Designing a minibinder against COMM domain-containing protein 1

The target was COMM domain-containing protein 1 from teleost fish: MADADSQRCVSALLNGITQRLYYGNTEITEEFLKNELYAEMTEDEFRALHDKMRSLLKSIASADMDQAQLEAFLTAQTRKQGGGAVSPEQAAALARFWKTHRSRVRESLLAQSRWEPALRGLKWRVDLHTSASRGQVSSSPVALVELELGRTGESSEFVCVEFDEQKVNLVLKKMAELQESIDSIVHRS

The starting binder was: GSFELDVEIFRNKDDPNLFKIIEKKGDSVEEIIIDFKDLGPEELKDSGLSPEILIALAFFYAASQ

Here is the predicted structure of the unmutated complex.
């Protein structure tokens, strides 16, 4: 039977890990957490627990999981997998923790994220390979794309990329997801 | 087709679905975060991104795949 102290310790462990991983508090060491939360646990047992919770939290945070994704993920983790099984108590603690900490963790990750050089311009040419049979037409698009990229305060660099049919279709799909009217622009080549 | 952007679009090095758009409006700088994992955030709907920016985002995303 899980009690209030056990649930509090798991939640405090998660908070301590989050402080170190995402909020820059290097004072909160693994040793500090053991001595404060799990003093009677052996070093080996605590390291296993800590590393398991840290790994789970990293997976959840890097994917910025919503409620449904988190439920599916935790369900998979409660099943035995090579000795890394998550207890129902640990799963519940993770779910409660993430619900309250998701926004702040996401903000911290964005603030510390590395960004590639900025896109400043775009040039493209789309070629269509067409064939006709019995009055039906099929097309296979290919695009040559030039990206103008630049770091702040630096002159631009130009990168040329050839997009195959799959990448051209991906471009069309993403424009439709953002704004329906863009399809008419892409088909002018 | 071709255009120069009046904004800067940054791609996240660690997350290929994540983009940042920096737009100067007068004396202020506005930042918009676009996450392709979340296709309908209310802030995105209200932003009114131009067709040029949407096309650029789509190409930039596809180039990273």
């Amino acid at each position: 039977m899980a009690d209030a102290d056990s649930q509090r310790c798991v939640s405090a462990l998660l908070n301590g890990i989050t402080q170190r991983l995402y909020y820059g508090n290097t004072e909160i060491t693994e040793e500090f957490l053991k001595n404060e939360l799990y003093a009677e646990m052996t070093e080996d047992e605590f390291r296993a627990l800590h590393d398991k919770m840290r790994s789970l939290l990293k997976s959840i945070a890097s994917a910025d999981m919503d409620q449904a994704q988190l439920e599916a993920f935790l369900t998979a983790q409660t099943r035995k997998q090579g000795g890394g099984a998550v207890s129902p108590e640990q799963a519940a603690a993770l779910a409660r923790f993430w619900k309250t900490h998701r926004s702040r963790v996401r903000e911290s990750l964005l603030a510390q994220s590395r960004w590639e050089p900025a896109l400043r311009g775009l040039k493209w040419r789309v070629d269509l390979h067409t064939s006709a049979s019995r009055g039906q037409v099929s097309s296979s698009p290919v695009a040559l794309v030039e990206l103008e990229l630049g770091r702040t305060g630096e002159s631009s660099e130009f990168v040329c990329v050839e997009f195959d049919e799959q990448k051209v279709n991906l471009v069309l799909k993403k424009m439709a997801e953002l704004q329906e009217s863009i399809d008419s622009i892409v088909h002018r080549s | 087709g071709s255009f120069e952007l009046d904004v800067e679009i940054f791609r996240n090095k660690d997350d290929p679905n994540l983009f940042k758009i920096i737009e100067k409006k007068g004396d202020s700088v506005e930042e918009i975060i676009i996450d392709f994992k979340d296709l309908g955030p209310e802030e995105l709907k209200d932003s009114g991104l131009s067709p040029e920016i949407l096309i650029a985002l789509a190409f930039f995303y596809a180039a990273s795949q």

All structures and binding effects described here were predicted by computation, and none was measured.

In the first step, the binder replacements Leu5Phe, Gly40Val and Phe59Leu greatly weakened predicted binding. Originally, Leu5 lay against target Leu119 and Arg120, Gly40 had no stable contact, and Phe59 nestled among target Leu122, Trp124, Val145, Phe163 and Val171. The variant could not be placed reliably, leaving the cause unclear. The starting binder remained the template, the best design so far.

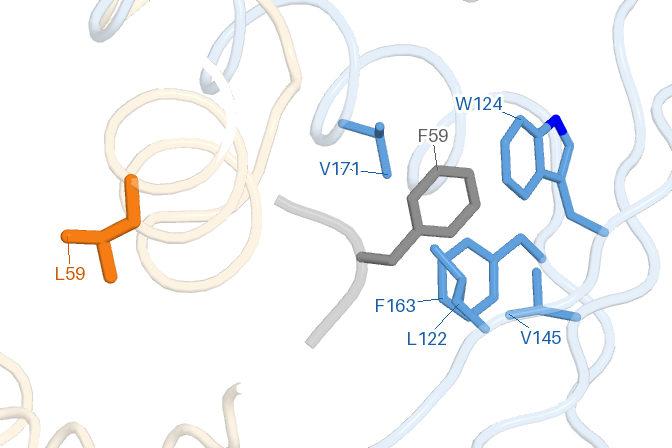
Phe59Leu overlaid on the earlier pose, with the old side chain gray, the new one orange, and target residues including Leu122 and Phe163 blue. Each close-up shows one of several predicted models, with close polar atoms joined by dashes; the text goes by what most predictions agree on, which may be fewer bonds.

Given Gly1Trp and Ile9Trp, the variant was expected to bind far less well than the template. The original strand residues made backbone hydrogen bonds to target Trp124 and Leu119, respectively. Two bulky rings may have disrupted this pairing, but no trustworthy pose emerged to show it.

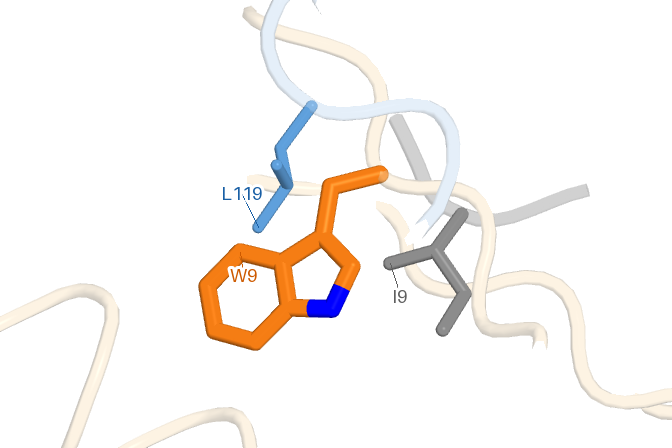
Ile9Trp beside target Leu119.

Introduced together, Asp14Thr, Leu39Val and Ala58Gly compromised predicted affinity. Loop position 14 had little contact to lose, but Val39 no longer reached target Glu177, and Gly58 only grazed target Val171, where alanine had packed. Glycine may also have loosened the binder's second helix.

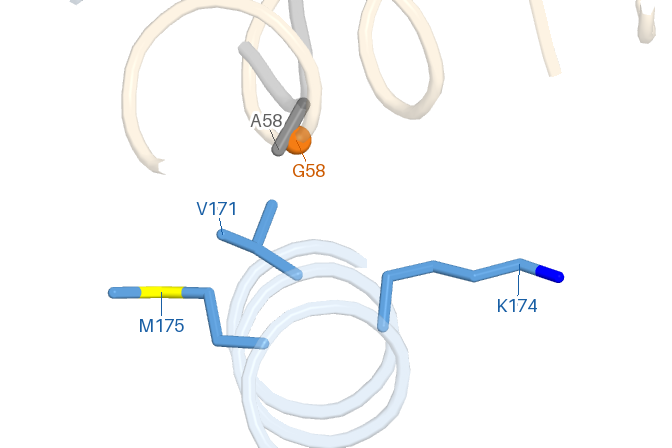
Ala58Gly near target Val171, Lys174 and Met175.

Asn12Phe, Ile33Glu and Phe59Ile left modelled binding about unchanged. Loop position 12 exchanged a hydrogen bond to target Ser113 for packing against Arg114, while strand position 33 let go of target Trp115. Ile59 still met target Leu122, Phe163 and Val171, suggesting that a smaller hydrophobic residue could serve there. As with every tie, the template was kept.

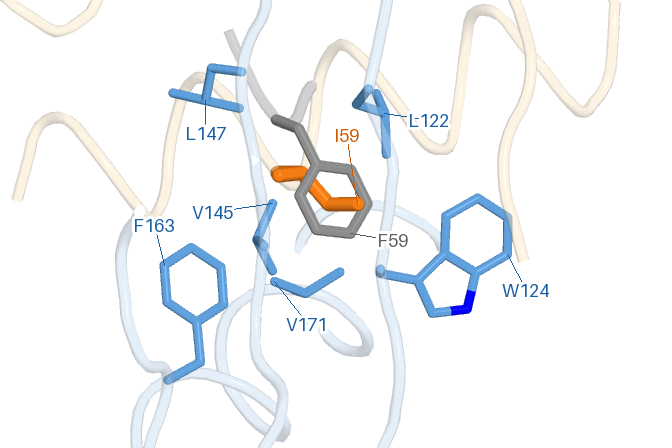
Phe59Ile among target Leu122, Trp124, Phe163 and Val171.

With Glu4Tyr and Glu8Ala, the binder was expected to roughly equal the template. The first strand replacement removed a negative charge near target Glu148, and the second removed a salt bridge to target Arg120. Relief of repulsion may have offset the lost attraction.

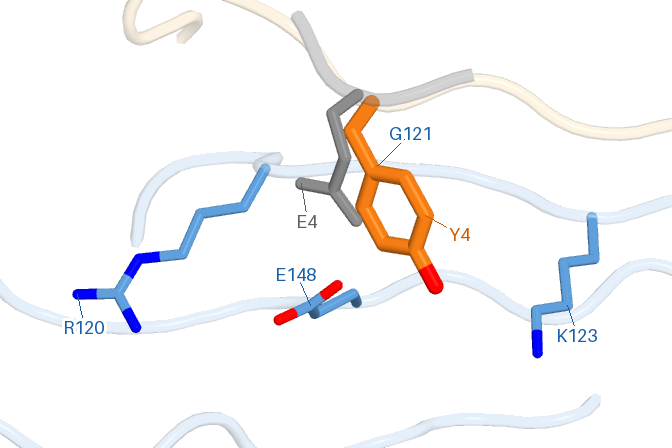
Glu4Tyr near target Arg120 and Glu148, with the old binder overlaid on the new pose.

Phe10Tyr and Ala56Leu gave a sharply reduced computed affinity. Tyr10 kept the strand's contacts with target Trp115 and Ala118 and added Pro117, while Leu56 pressed from the second helix onto target Leu122. However, binder Phe3 lost its packing on that leucine, and binder Glu8 lost its salt bridge. The extra bulk may have displaced useful neighbors.

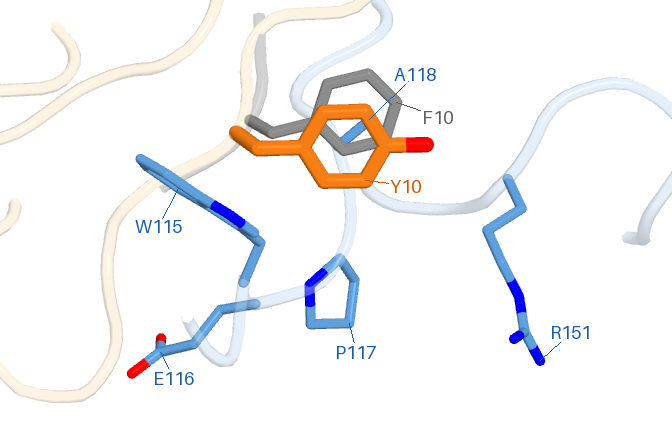
Phe10Tyr beside target Trp115, Pro117 and Ala118.

Ile55Leu and Phe59Leu, both in the second helix, made little difference to predicted binding. Leu55 kept target Met175 but lost Ile185. Leu59 held target Leu122, Phe163 and Val171, as isoleucine had, so Phe59Leu alone probably did not explain the first step.

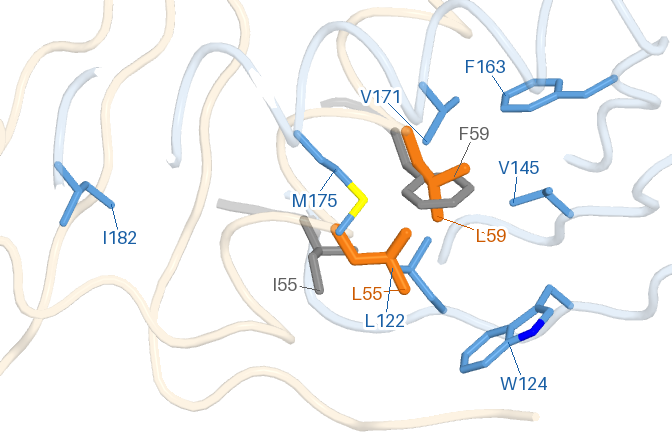
Phe59Leu and Ile55Leu facing target Leu122, Phe163, Val171 and Met175.

Given Phe19Ile and Tyr61Leu, expected binding fell far short of the template's. Strand position 19 only brushed target Trp115 either way. Tyr61 had lain along target Leu170 and Lys174, whereas leucine found no lasting contact. Losing that packing was a plausible cause, although Phe19Ile could have disturbed the binder's own fold.

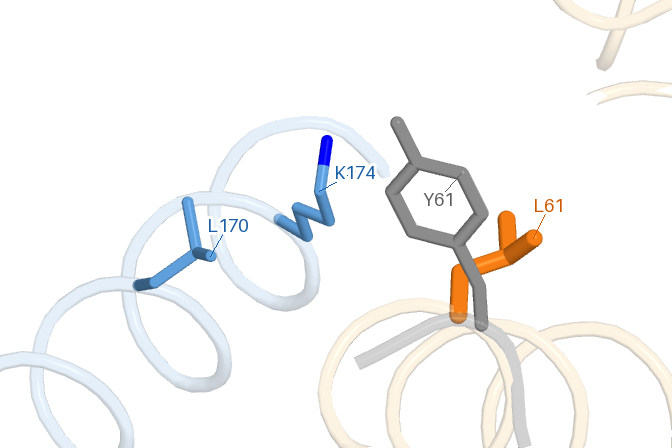
Tyr61Leu beside target Leu170 and Lys174.

Introducing Gly1Asp and Ile55Met roughly conserved modelled affinity. Asp1 retained the backbone bond to target Trp124 and also packed against it. Met55 kept target Met175 and traded Ile185 for Trp124. Binder Phe3 lost its own contact with that tryptophan, so packing seemed merely redistributed.

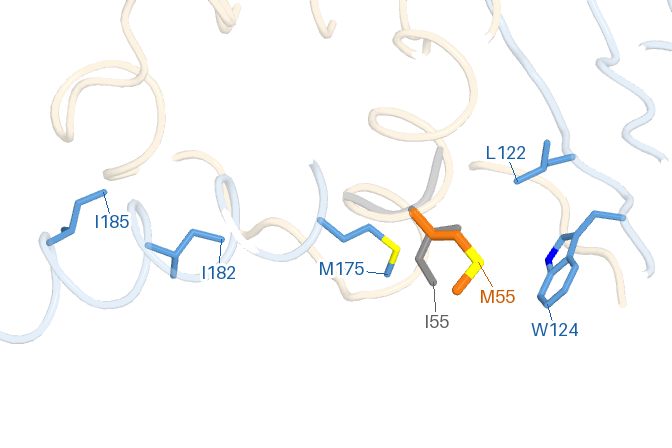
Ile55Met near target Trp124, Met175 and Ile185.

Phe36Ile and Phe60Asp severely weakened predicted binding. Loop position 36 lost target Lys174 and Leu178. Helix position 60 left target Leu119 and Leu149 and hydrogen bonded to Trp124, as the binder shifted and its first strand paired in a different register. Burying a charge between leucines is costly, which may have driven the move.

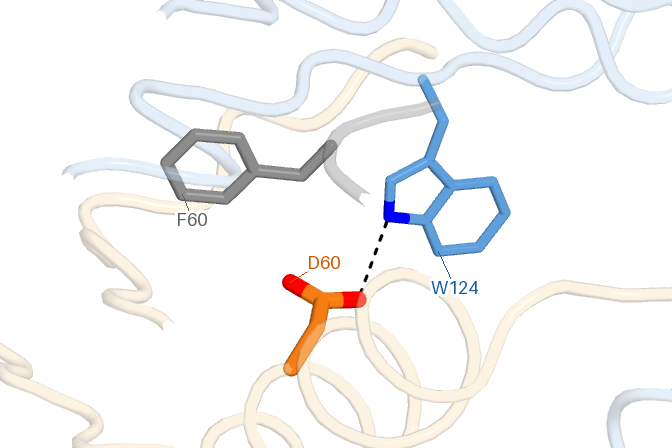
Phe60Asp and target Trp124, with the old binder overlaid on the new pose.

Carrying Arg11Ala, Leu49Tyr and Tyr61Asp, the variant was expected to trail the template. Ala11 preserved the backbone bond to target Glu116, and loop position 49 lost only a glancing contact with target Gln179. Asp61 formed a salt bridge to target Lys174 but gave up the ring's packing there and on Leu170, again hinting that this surface favored an aromatic residue.

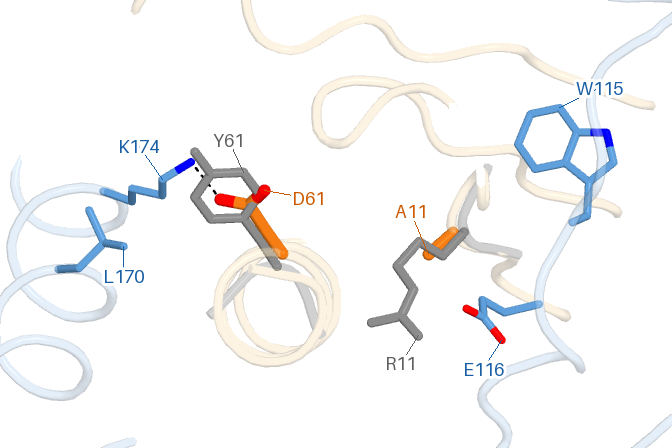
Arg11Ala and Tyr61Asp with target Trp115, Glu116, Leu170 and Lys174.

Together, Ile55Met and Phe60Tyr gave an improved predicted affinity, and this variant became the template. Met55 again touched target Trp124 and Met175. Tyr60 kept a ring against target Leu119 and Leu149 while adding a hydrogen bond to the backbone of target Pro117. Nearby, binder Ile9 gained packing on target Leu119. Since Ile55Met had appeared in a tie, tyrosine seemed the likelier contributor, though it was never tested alone.

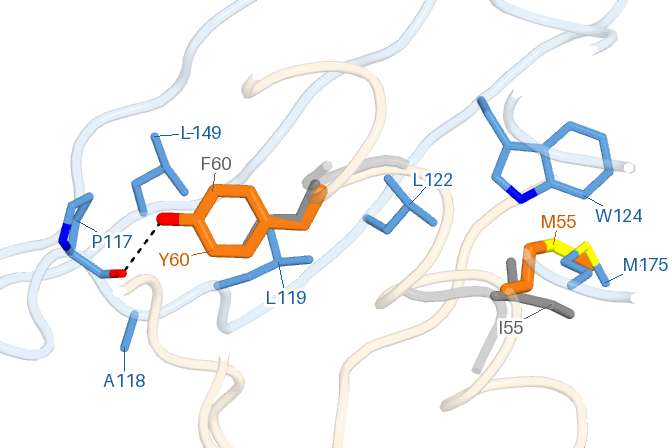
Phe60Tyr and Ile55Met with target Pro117, Leu119, Trp124, Leu149 and Met175.

Arg11Trp, Phe36Trp and Ala62Asp greatly weakened computed binding relative to the new template. Arg11 had bonded to the target backbone at Glu116 and Pro117, Phe36 had rested on target Lys174 and Leu178, and Ala62 had fitted against target Phe163 and Leu170. Aspartate might suit that hydrophobic spot poorly, but without a dependable pose this remained a guess.

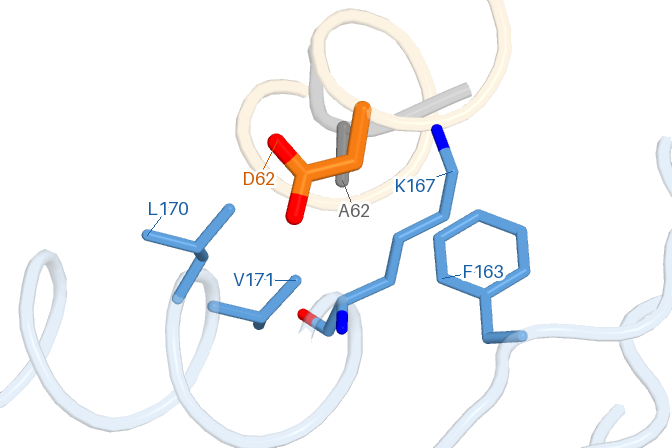
Ala62Asp near target Phe163, Lys167 and Leu170.

Given Glu8Trp and Phe19Ile, the variant was expected to bind less well than the template. Trp8 spread over target Ala118, Arg120, Gly150 and Arg151 but could not form glutamate's salt bridge, and binder Ile9 lost its packing on target Leu119. Position 19 still scarcely met the target. Both variants containing Phe19Ile had lost ground, perhaps reflecting a role in folding.

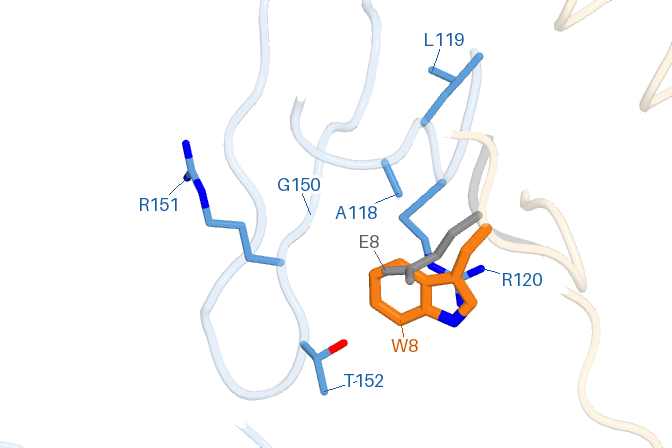
Glu8Trp near target Ala118, Arg120 and Arg151, with the old binder overlaid on the new pose.

Introduced into the template, Phe3Leu, Val7Ala and Leu44Ile improved predicted affinity, and all three were carried forward. Leu3 kept its backbone bond and packing with target Leu122 and added Trp124, while Ala7 stayed marginal. In the first helix, Leu44 had touched only target Ser181, whereas Ile44 also reached Glu177 and Leu178. A closer fit at either site could have explained the gain.

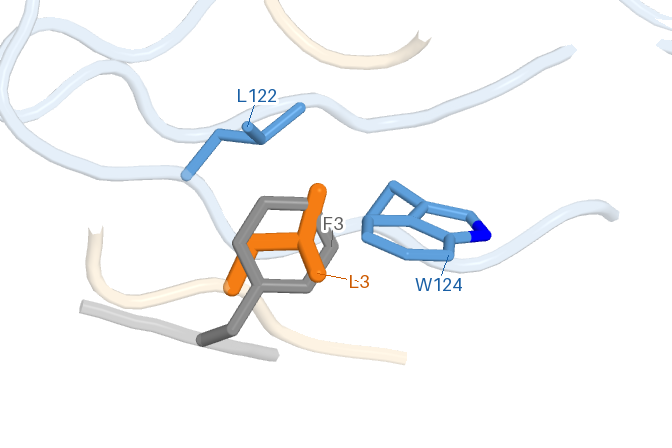
Phe3Leu beside target Leu122 and Trp124, with the old binder overlaid on the new pose.

Leu39Trp and Pro41Arg left modelled binding essentially unchanged. Loop position 39 still hydrogen bonded to target Lys174, and its new ring covered that residue, Glu177 and Leu178. Arg41, however, lost proline's contacts with target Glu177, Glu180 and Ser181. The effects may have cancelled, and neither replacement was kept.

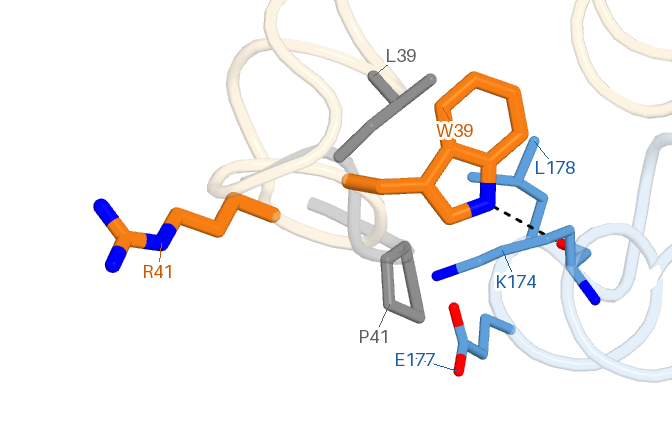
Leu39Trp and Pro41Arg near target Lys174, Glu177 and Leu178, with the old binder overlaid on the new pose.

The best design combined Phe3Leu, Val7Ala, Leu44Ile, Ile55Met and Phe60Tyr, and was predicted to bind far better than the starting binder: GSLELDAEIFRNKDDPNLFKIIEKKGDSVEEIIIDFKDLGPEEIKDSGLSPEILMALAFYYAASQ

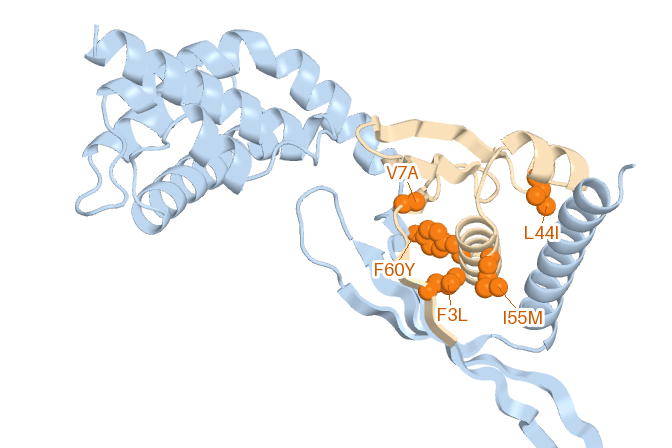
The final complex, with the target pale blue, the binder pale orange and side chains changed from the start as orange spheres.

Overall, the predictions favored a binder whose positions 1, 3, 5, 9 and 11 paired through their backbones with the target stretch from Glu116 to Trp124, while its helices covered the neighboring hydrophobic surface. On the binder, they favored a hydrophobic residue at 59, where phenylalanine, leucine and isoleucine all served, and aromatic rings at 60 and 61, with Tyr60 also reaching the target backbone. Leucine at 3, isoleucine at 44 and methionine at 55 supplied packing in the improved designs.

Because replacements came in groups, the warnings were tentative. The predictions favored keeping the binder's alanines at 56, 58 and 62 and phenylalanines at 10, 19 and 36, and avoiding aspartate at 60 through 62. Tryptophan in the pairing strands appeared only in poorer variants, even when it touched more of the target.